# Substitutions in a minibinder against a bacterial putative Se/S carrier protein

The starting design was a helical minibinder of 70 residues, modelled against a bacterial putative Se/S carrier protein-like domain-containing protein.

Target sequence: MTGKPDYLIALFNSVSHVIRAERILNGQGIPHKIVPVPKHISSDCGVCIRFLPEYRDQIIQKLEGKTEIIEIREL

Starting design: NDEEDLIEEIERIIRILIERYPDDRDKARRVIEKFLDEFEENGNDIVRKYKERILRIFEKWLEEGGDDDQ

Structure prediction before any mutation:
């Protein structure tokens, strides 16, 4: 009955950018998960990073200048 | 143990990509090859060292239809 949390996804230009981002977030202890890009979203990369909205600003700040997030969308 | 963690992450991503493009093996191949080439061009020794293993896992899955998860 109670819904699961509303996740966000960060889209990246390539799998290399996703891996770089994932390792940075792991080093910072920020909860996240690599998941497939939803089928209704076109992507050349195929994978993205899923996270809870409460970490949005932290993720943006930690990745700034290191790997570029293309877009953040609702999952 | 950064090396082992990266290899495990790359293998997990390959599995996700194969499952994401189950009917378009050429697309999955292109995406995987692109990221391996990008890592190799950037001087990533881990990808260069394990590239043959990574590609062998991918090709095995493509040849066997992706159902062999031994």

All structures and effects described here came from calculations on the interface, not from experiment.

The binder lay on the target with its first two helices. On helix 1, L6 rested against target R23, and E9 sat near target E22. Binder I13, I16 and L17 covered a largely nonpolar surface formed by target V15, I19, I34, P36, G46 and V47, while binder R20 and Y21 met a target loop. On helix 2, F35 and F39 lay against the target helix bearing V15, S16 and I19, and E38 formed a hydrogen bond with target S14.

Each variant was made from the running best, initially the starting design, and compared with it. Substitutions always refer to the binder.

## 1. D5N and L6K

Both substitutions lay early in helix 1, where D5 grazed target R23 and L6 rested against it. Predicted affinity decreased, and the variant was set aside. The model could not place it reliably, so its contacts were unknown. Removing a negative charge and adding a positive one beside an arginine may have caused repulsion.

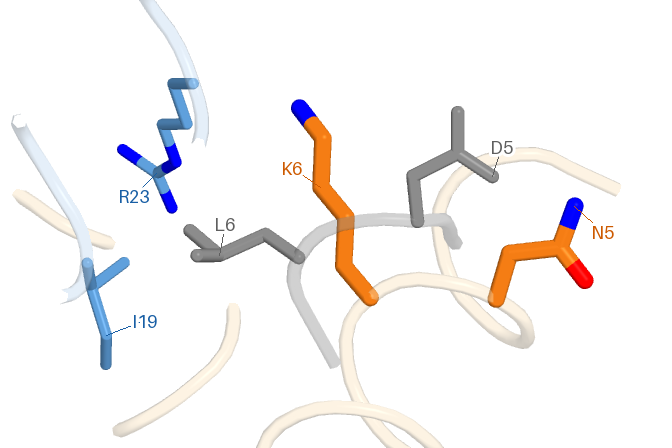
L6K and D5N near target I19 and R23, with old side chains in gray, new ones in orange and target residues in blue. Each close-up shows one of several predicted models, with close polar atoms joined by dashes; only those that persist from model to model count as bonds in the text.

## 2. L6E and L17F

Two helix 1 leucines were replaced: L6, against target R23, and L17, against target G46 and V47. By the model, this variant was far less likely to bind, and it was dropped. No dependable binding geometry emerged. Phenylalanine may have been too bulky so near the target backbone, although the loss of L6 could also have mattered.

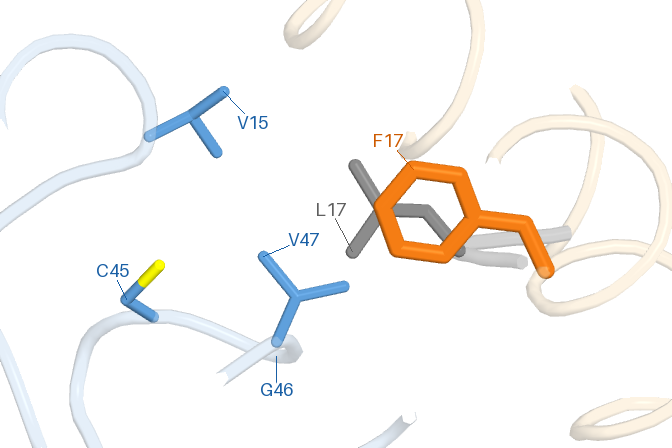
L17F beside target V15, C45, G46 and V47.

## 3. D5E and L17M

D5E lengthened the acidic side chain at the edge of target R23, and L17M replaced the leucine over target G46 and V47. The pair was predicted to destabilize the complex greatly, so the starting design stayed. The variant's position on the target was uncertain. Methionine is nonpolar but flexible and unbranched, so leucine's shape may have been important, though D5E could not be cleared.

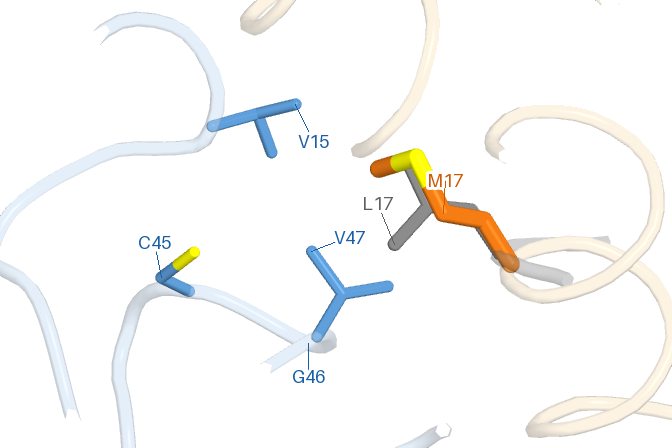
L17M with target V15, C45, G46 and V47.

## 4. L17Y and F39I

Tyrosine replaced L17, which touched target G46 and V47, and isoleucine replaced F39, which touched target S16 and I19 from helix 2. The model judged binding less likely, and neither substitution was kept. There was no trustworthy structure to inspect. A large ring with a hydroxyl may have suited the site of L17 poorly, or the shorter isoleucine may have lost contact with the target helix.

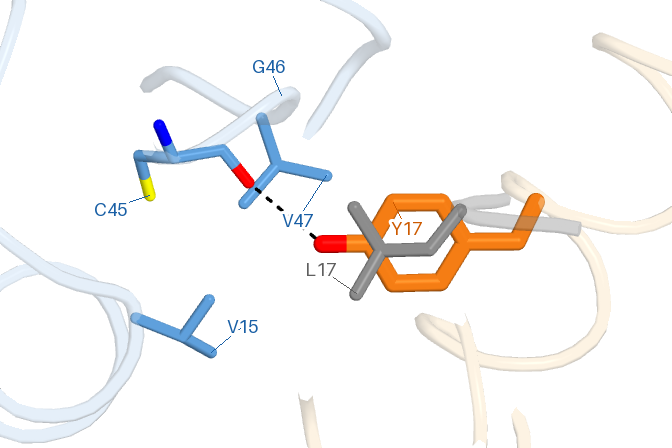
L17Y next to target V15, C45, G46 and V47.

## 5. E9W and E38T

This variant exchanged two binder glutamates: E9, near the like charge of target E22, and E38, hydrogen bonded to target S14. Predicted affinity decreased sharply, leaving the running best unchanged. No reliable arrangement of the complex was found. Tryptophan may have been too large for the space, and threonine, which favors helices less than glutamate does, may have been too short to keep the bond.

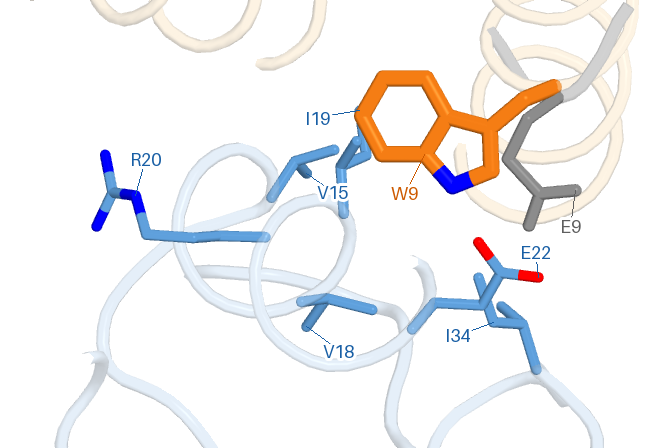
E9W, laid onto the earlier design's pose, among target V15, V18, I19, R20, E22 and I34.

## 6. L17Y and R20Y

Tyrosines replaced binder L17, over target G46 and V47, and binder R20, which lay along target P36 and K39 and hydrogen bonded to the backbone of V37. A large destabilization of the complex was predicted, and the variant was discarded. Its placement was unresolved. Tyrosine probably could not reproduce arginine's flexible reach to the loop backbone. Every variant lacking L17 had fared worse, although each carried a second substitution.

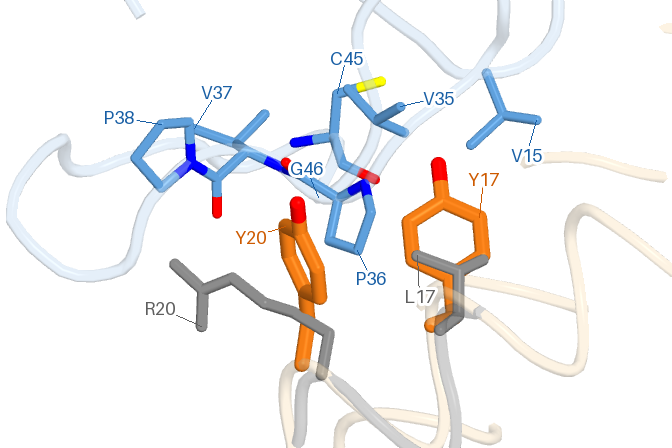
R20Y and L17Y, laid onto the earlier design's pose, near target V15, P36, V37, C45 and G46.

## 7. F39E and N42E

Two glutamates entered helix 2, where F39 had contacted target S16 and I19, and N42 had brushed target R20. Predicted affinity increased, and this variant became the running best.

Binder E39 formed a hydrogen bond with target S16, and binder F35 gained contact with the same serine. E42 remained at the fringe of target R20. A hydrogen bond acceptor plausibly suited the serine hydroxyl better than a phenyl ring did, and negative charge may have complemented the nearby arginine. The two contributions could not be separated.

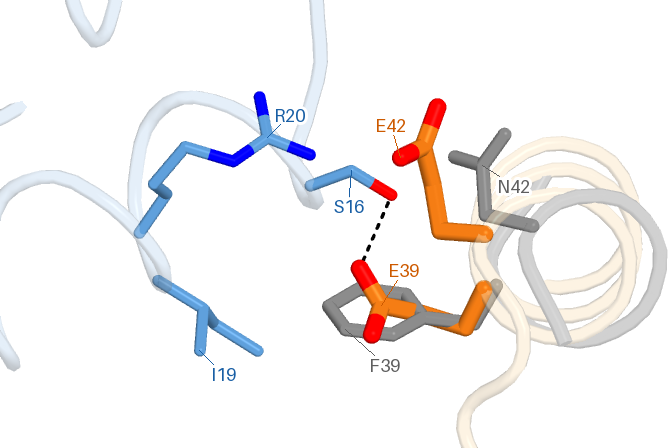
F39E and N42E facing target S16, I19 and R20.

## 8. E9L and E38D

In the running best, binder E9 still lay near target E22, while binder E38 now hydrogen bonded to target S16. Changing them to leucine and aspartate, respectively, was predicted to stabilize the complex, and both substitutions were carried forward.

L9 settled against target I19 and E22, whereas the shorter D38 scarcely reached target S16. The gain may have come from trading charge repulsion for nonpolar contact, using a side chain smaller than the tryptophan of variant 5. A contribution from E38D remained possible.

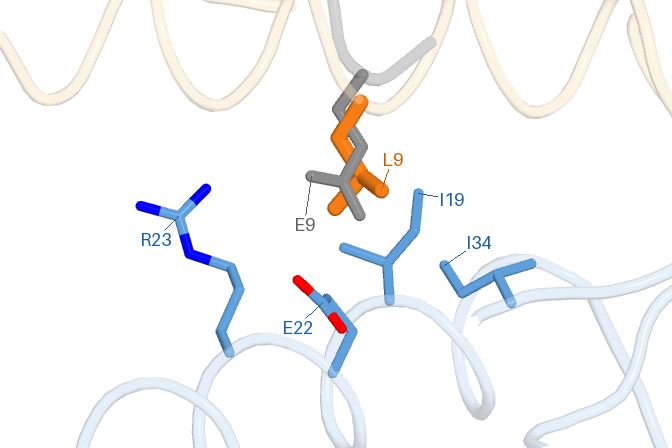
E9L amid target I19, E22, R23 and I34.

## 9. V31L and E33Y

On helix 2, V31 touched target C45, and E33 had no lasting contact with the target. Their replacement left predicted affinity about the same, and the running best was retained. L31 still met target C45, Y33 found no partner, and binder L6 regained contact with target R23. The larger side chain at position 31 apparently added little.

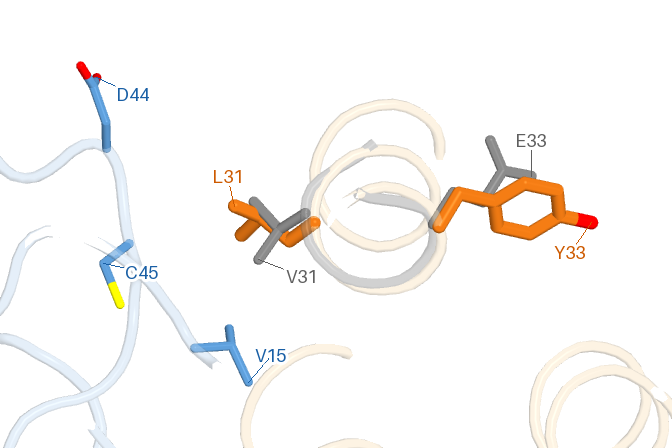
V31L and E33Y, shown with target V15, D44 and C45.

## 10. V31L and D37R

V31L, beside target C45, was now paired with a charge reversal at D37, a helix 2 residue that did not engage the target. By the model, binding was about as likely as before, so neither was adopted. L31 kept the contact with target C45, R37 stayed free, and binder L6 again reached target R23. Position 31 seemed to accept valine and leucine equally.

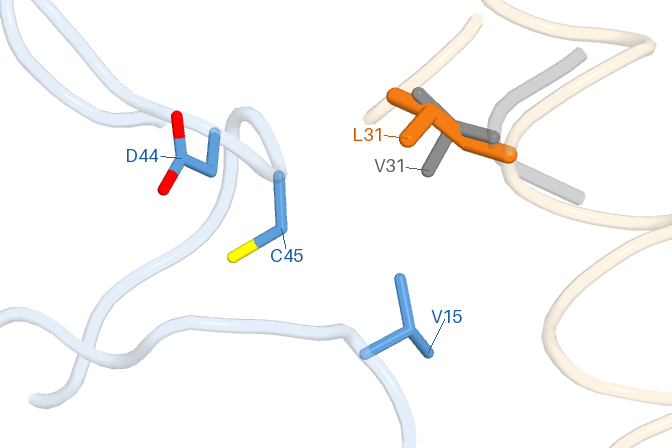
V31L near target V15, D44 and C45.

## 11. I13V and D37R

I13V trimmed a methyl group from a helix 1 residue touching target V15, I19 and I34, while D37R again altered a position without a target partner. The variant was more likely to bind, by the model, and became the running best with both substitutions.

V13 contacted target I19 and V47, R37 made no persistent contact, and binder L6 rested on target R23. Both D37R and that L6 contact had appeared in variant 10 without benefit. This suggested that the smaller valine let helix 1 seat better, although I13V was never tried alone.

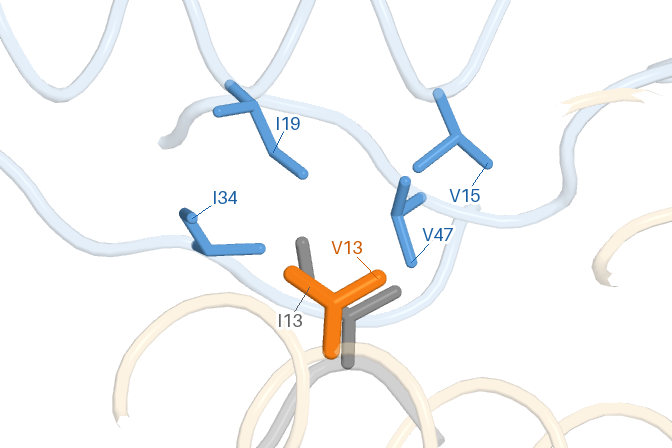
I13V surrounded by target V15, I19, I34 and V47.

## 12. E33K and E39L

E33K reversed a helix 2 charge that had no target partner, and E39L replaced the glutamate hydrogen bonded to target S16. Predicted affinity decreased steeply, and the variant was rejected.

L39 touched target S16, but its side chain could not bond to it. Binder E42 took up a hydrogen bond to that serine, V13 reached target I34 and L17 reached target V15, while Y21 lost target G46. The new contacts apparently did not make up for the missing glutamates.

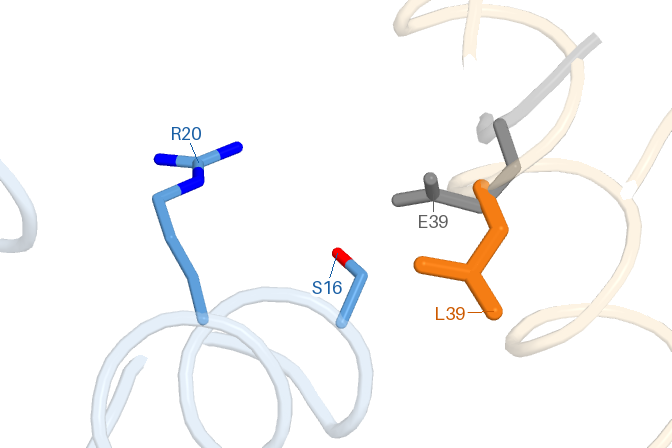
E39L opposite target S16 and R20.

## 13. E8R and E39L

Here E39L, at the partner of target S16, accompanied E8R, at a helix 1 position clear of the target. The combination was predicted to destabilize the complex severely and was not kept. L39 lay against target S16, and binder V13 gained target I34. A similar result with a different companion pointed toward E39L, though both companions had also added positive charge.

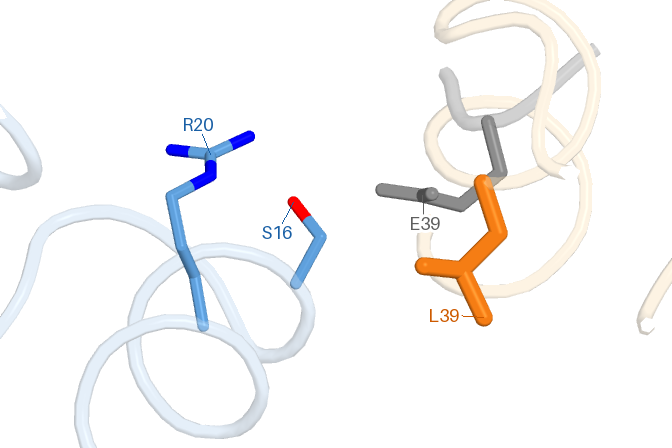
E39L beside target S16 and R20.

## 14. E39L and D69N

The glutamate bonded to target S16 again became leucine, this time with a mild change at D69, in the binder's tail and out of contact with the target. The model found binding far less likely, and the running best stood.

L39 only skimmed target S16. Binder L9 lost a contact with target R23 and V31 lost target C45, while L17 gained target V15. With three different companions outside the interface, loss of the hydrogen bond and charge of E39 was the simplest common explanation.

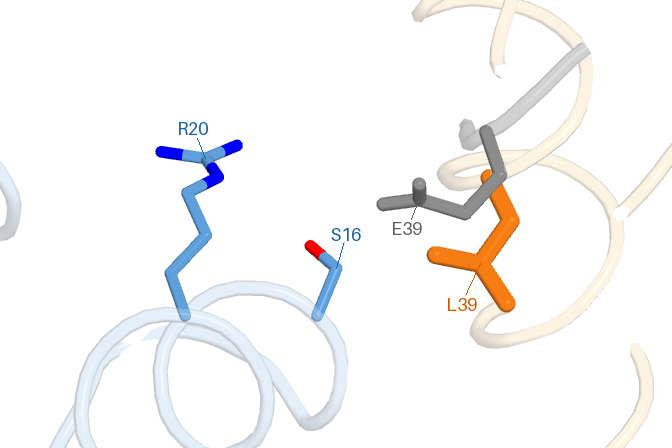
E39L with target S16 and R20.

## 15. F35A and K49E

F35A removed the helix 2 ring that covered target V15, S16 and I19, and K49E changed a helix 3 residue with no regular target contact. A large decrease in predicted affinity followed, and both were discarded.

A35 still touched target V15 and S16 but not I19. Binder V13 also lost target I19, L9 lost target R23, and binder R20 lost target P36. In exchange, L9 and V13 reached target I34, and E39 formed a salt bridge with target R20. These shifts suggested that the ring had both covered nonpolar surface and helped position helix 1.

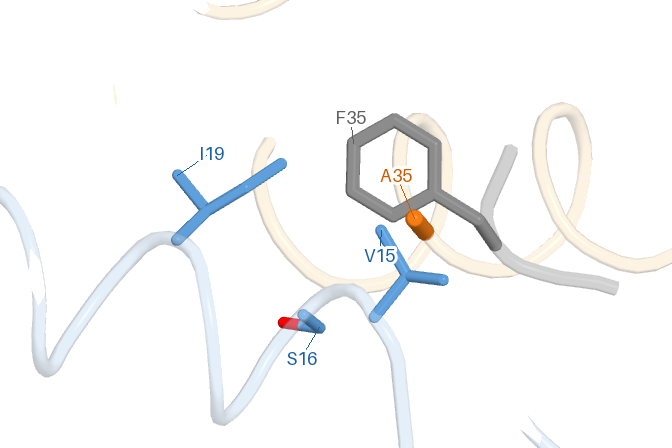
F35A over target V15, S16 and I19.

## 16. F35A and E39L

This variant replaced both the ring over target V15, S16 and I19 and the glutamate bonded to target S16. It was predicted to destabilize the complex strongly and was not adopted. A35 retained only target V15, and binder V13 lost target I19. L39 contacted target S16 and I19, but a leucine one turn along the helix apparently could not replace the ring and the polar bond together.

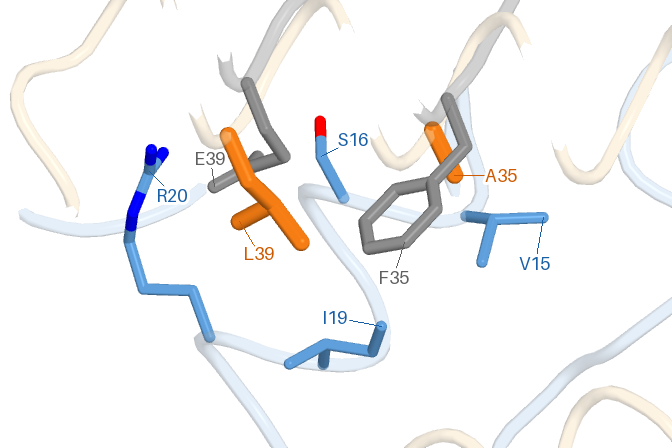
F35A and E39L against target V15, S16, I19 and R20.

## The final design

The overall best was variant 11, carrying E9L, I13V, D37R, E38D, F39E and N42E. Its predicted affinity was far higher than that of the starting design, and its interface was modelled with confidence.

Final sequence: NDEEDLIELIERVIRILIERYPDDRDKARRVIEKFLRDEEEEGNDIVRKYKERILRIFEKWLEEGGDDDQ

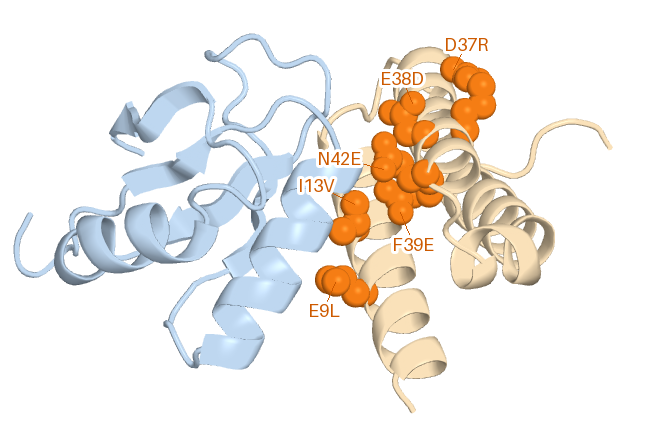
The whole final complex, with the target in pale blue, the binder in pale orange and side chains that differ from the start as orange spheres.

## What this target wants from a binder

The predictions favored a nonpolar center built from side chains of well-matched size. Binder L9, V13, I16 and L17 laid aliphatic groups across target I19, I34, P36, G46 and V47, and F35 supplied an aromatic ring over target V15, S16 and I19. At the margins, binder L6 rested on target R23, and either valine or leucine served at position 31, against target C45.

Around this center, the favored design placed polar partners. The best supported was glutamate at binder position 39, hydrogen bonded to target S16 and near target R20. Binder R20 bonded to the backbone of target V37 and I41. Binder Y21 bonded to the backbone of target S43, and binder R12 formed a salt bridge with target E22, although these two positions were never varied.

The predictions argued most consistently against leucine at binder position 39, alanine at 35, and aromatic residues or methionine at 17. More tentatively, they disfavored a charge at 6, glutamate or tryptophan at 9, and tyrosine at 20. Because substitutions always came in pairs, each of these preferences remained an inference.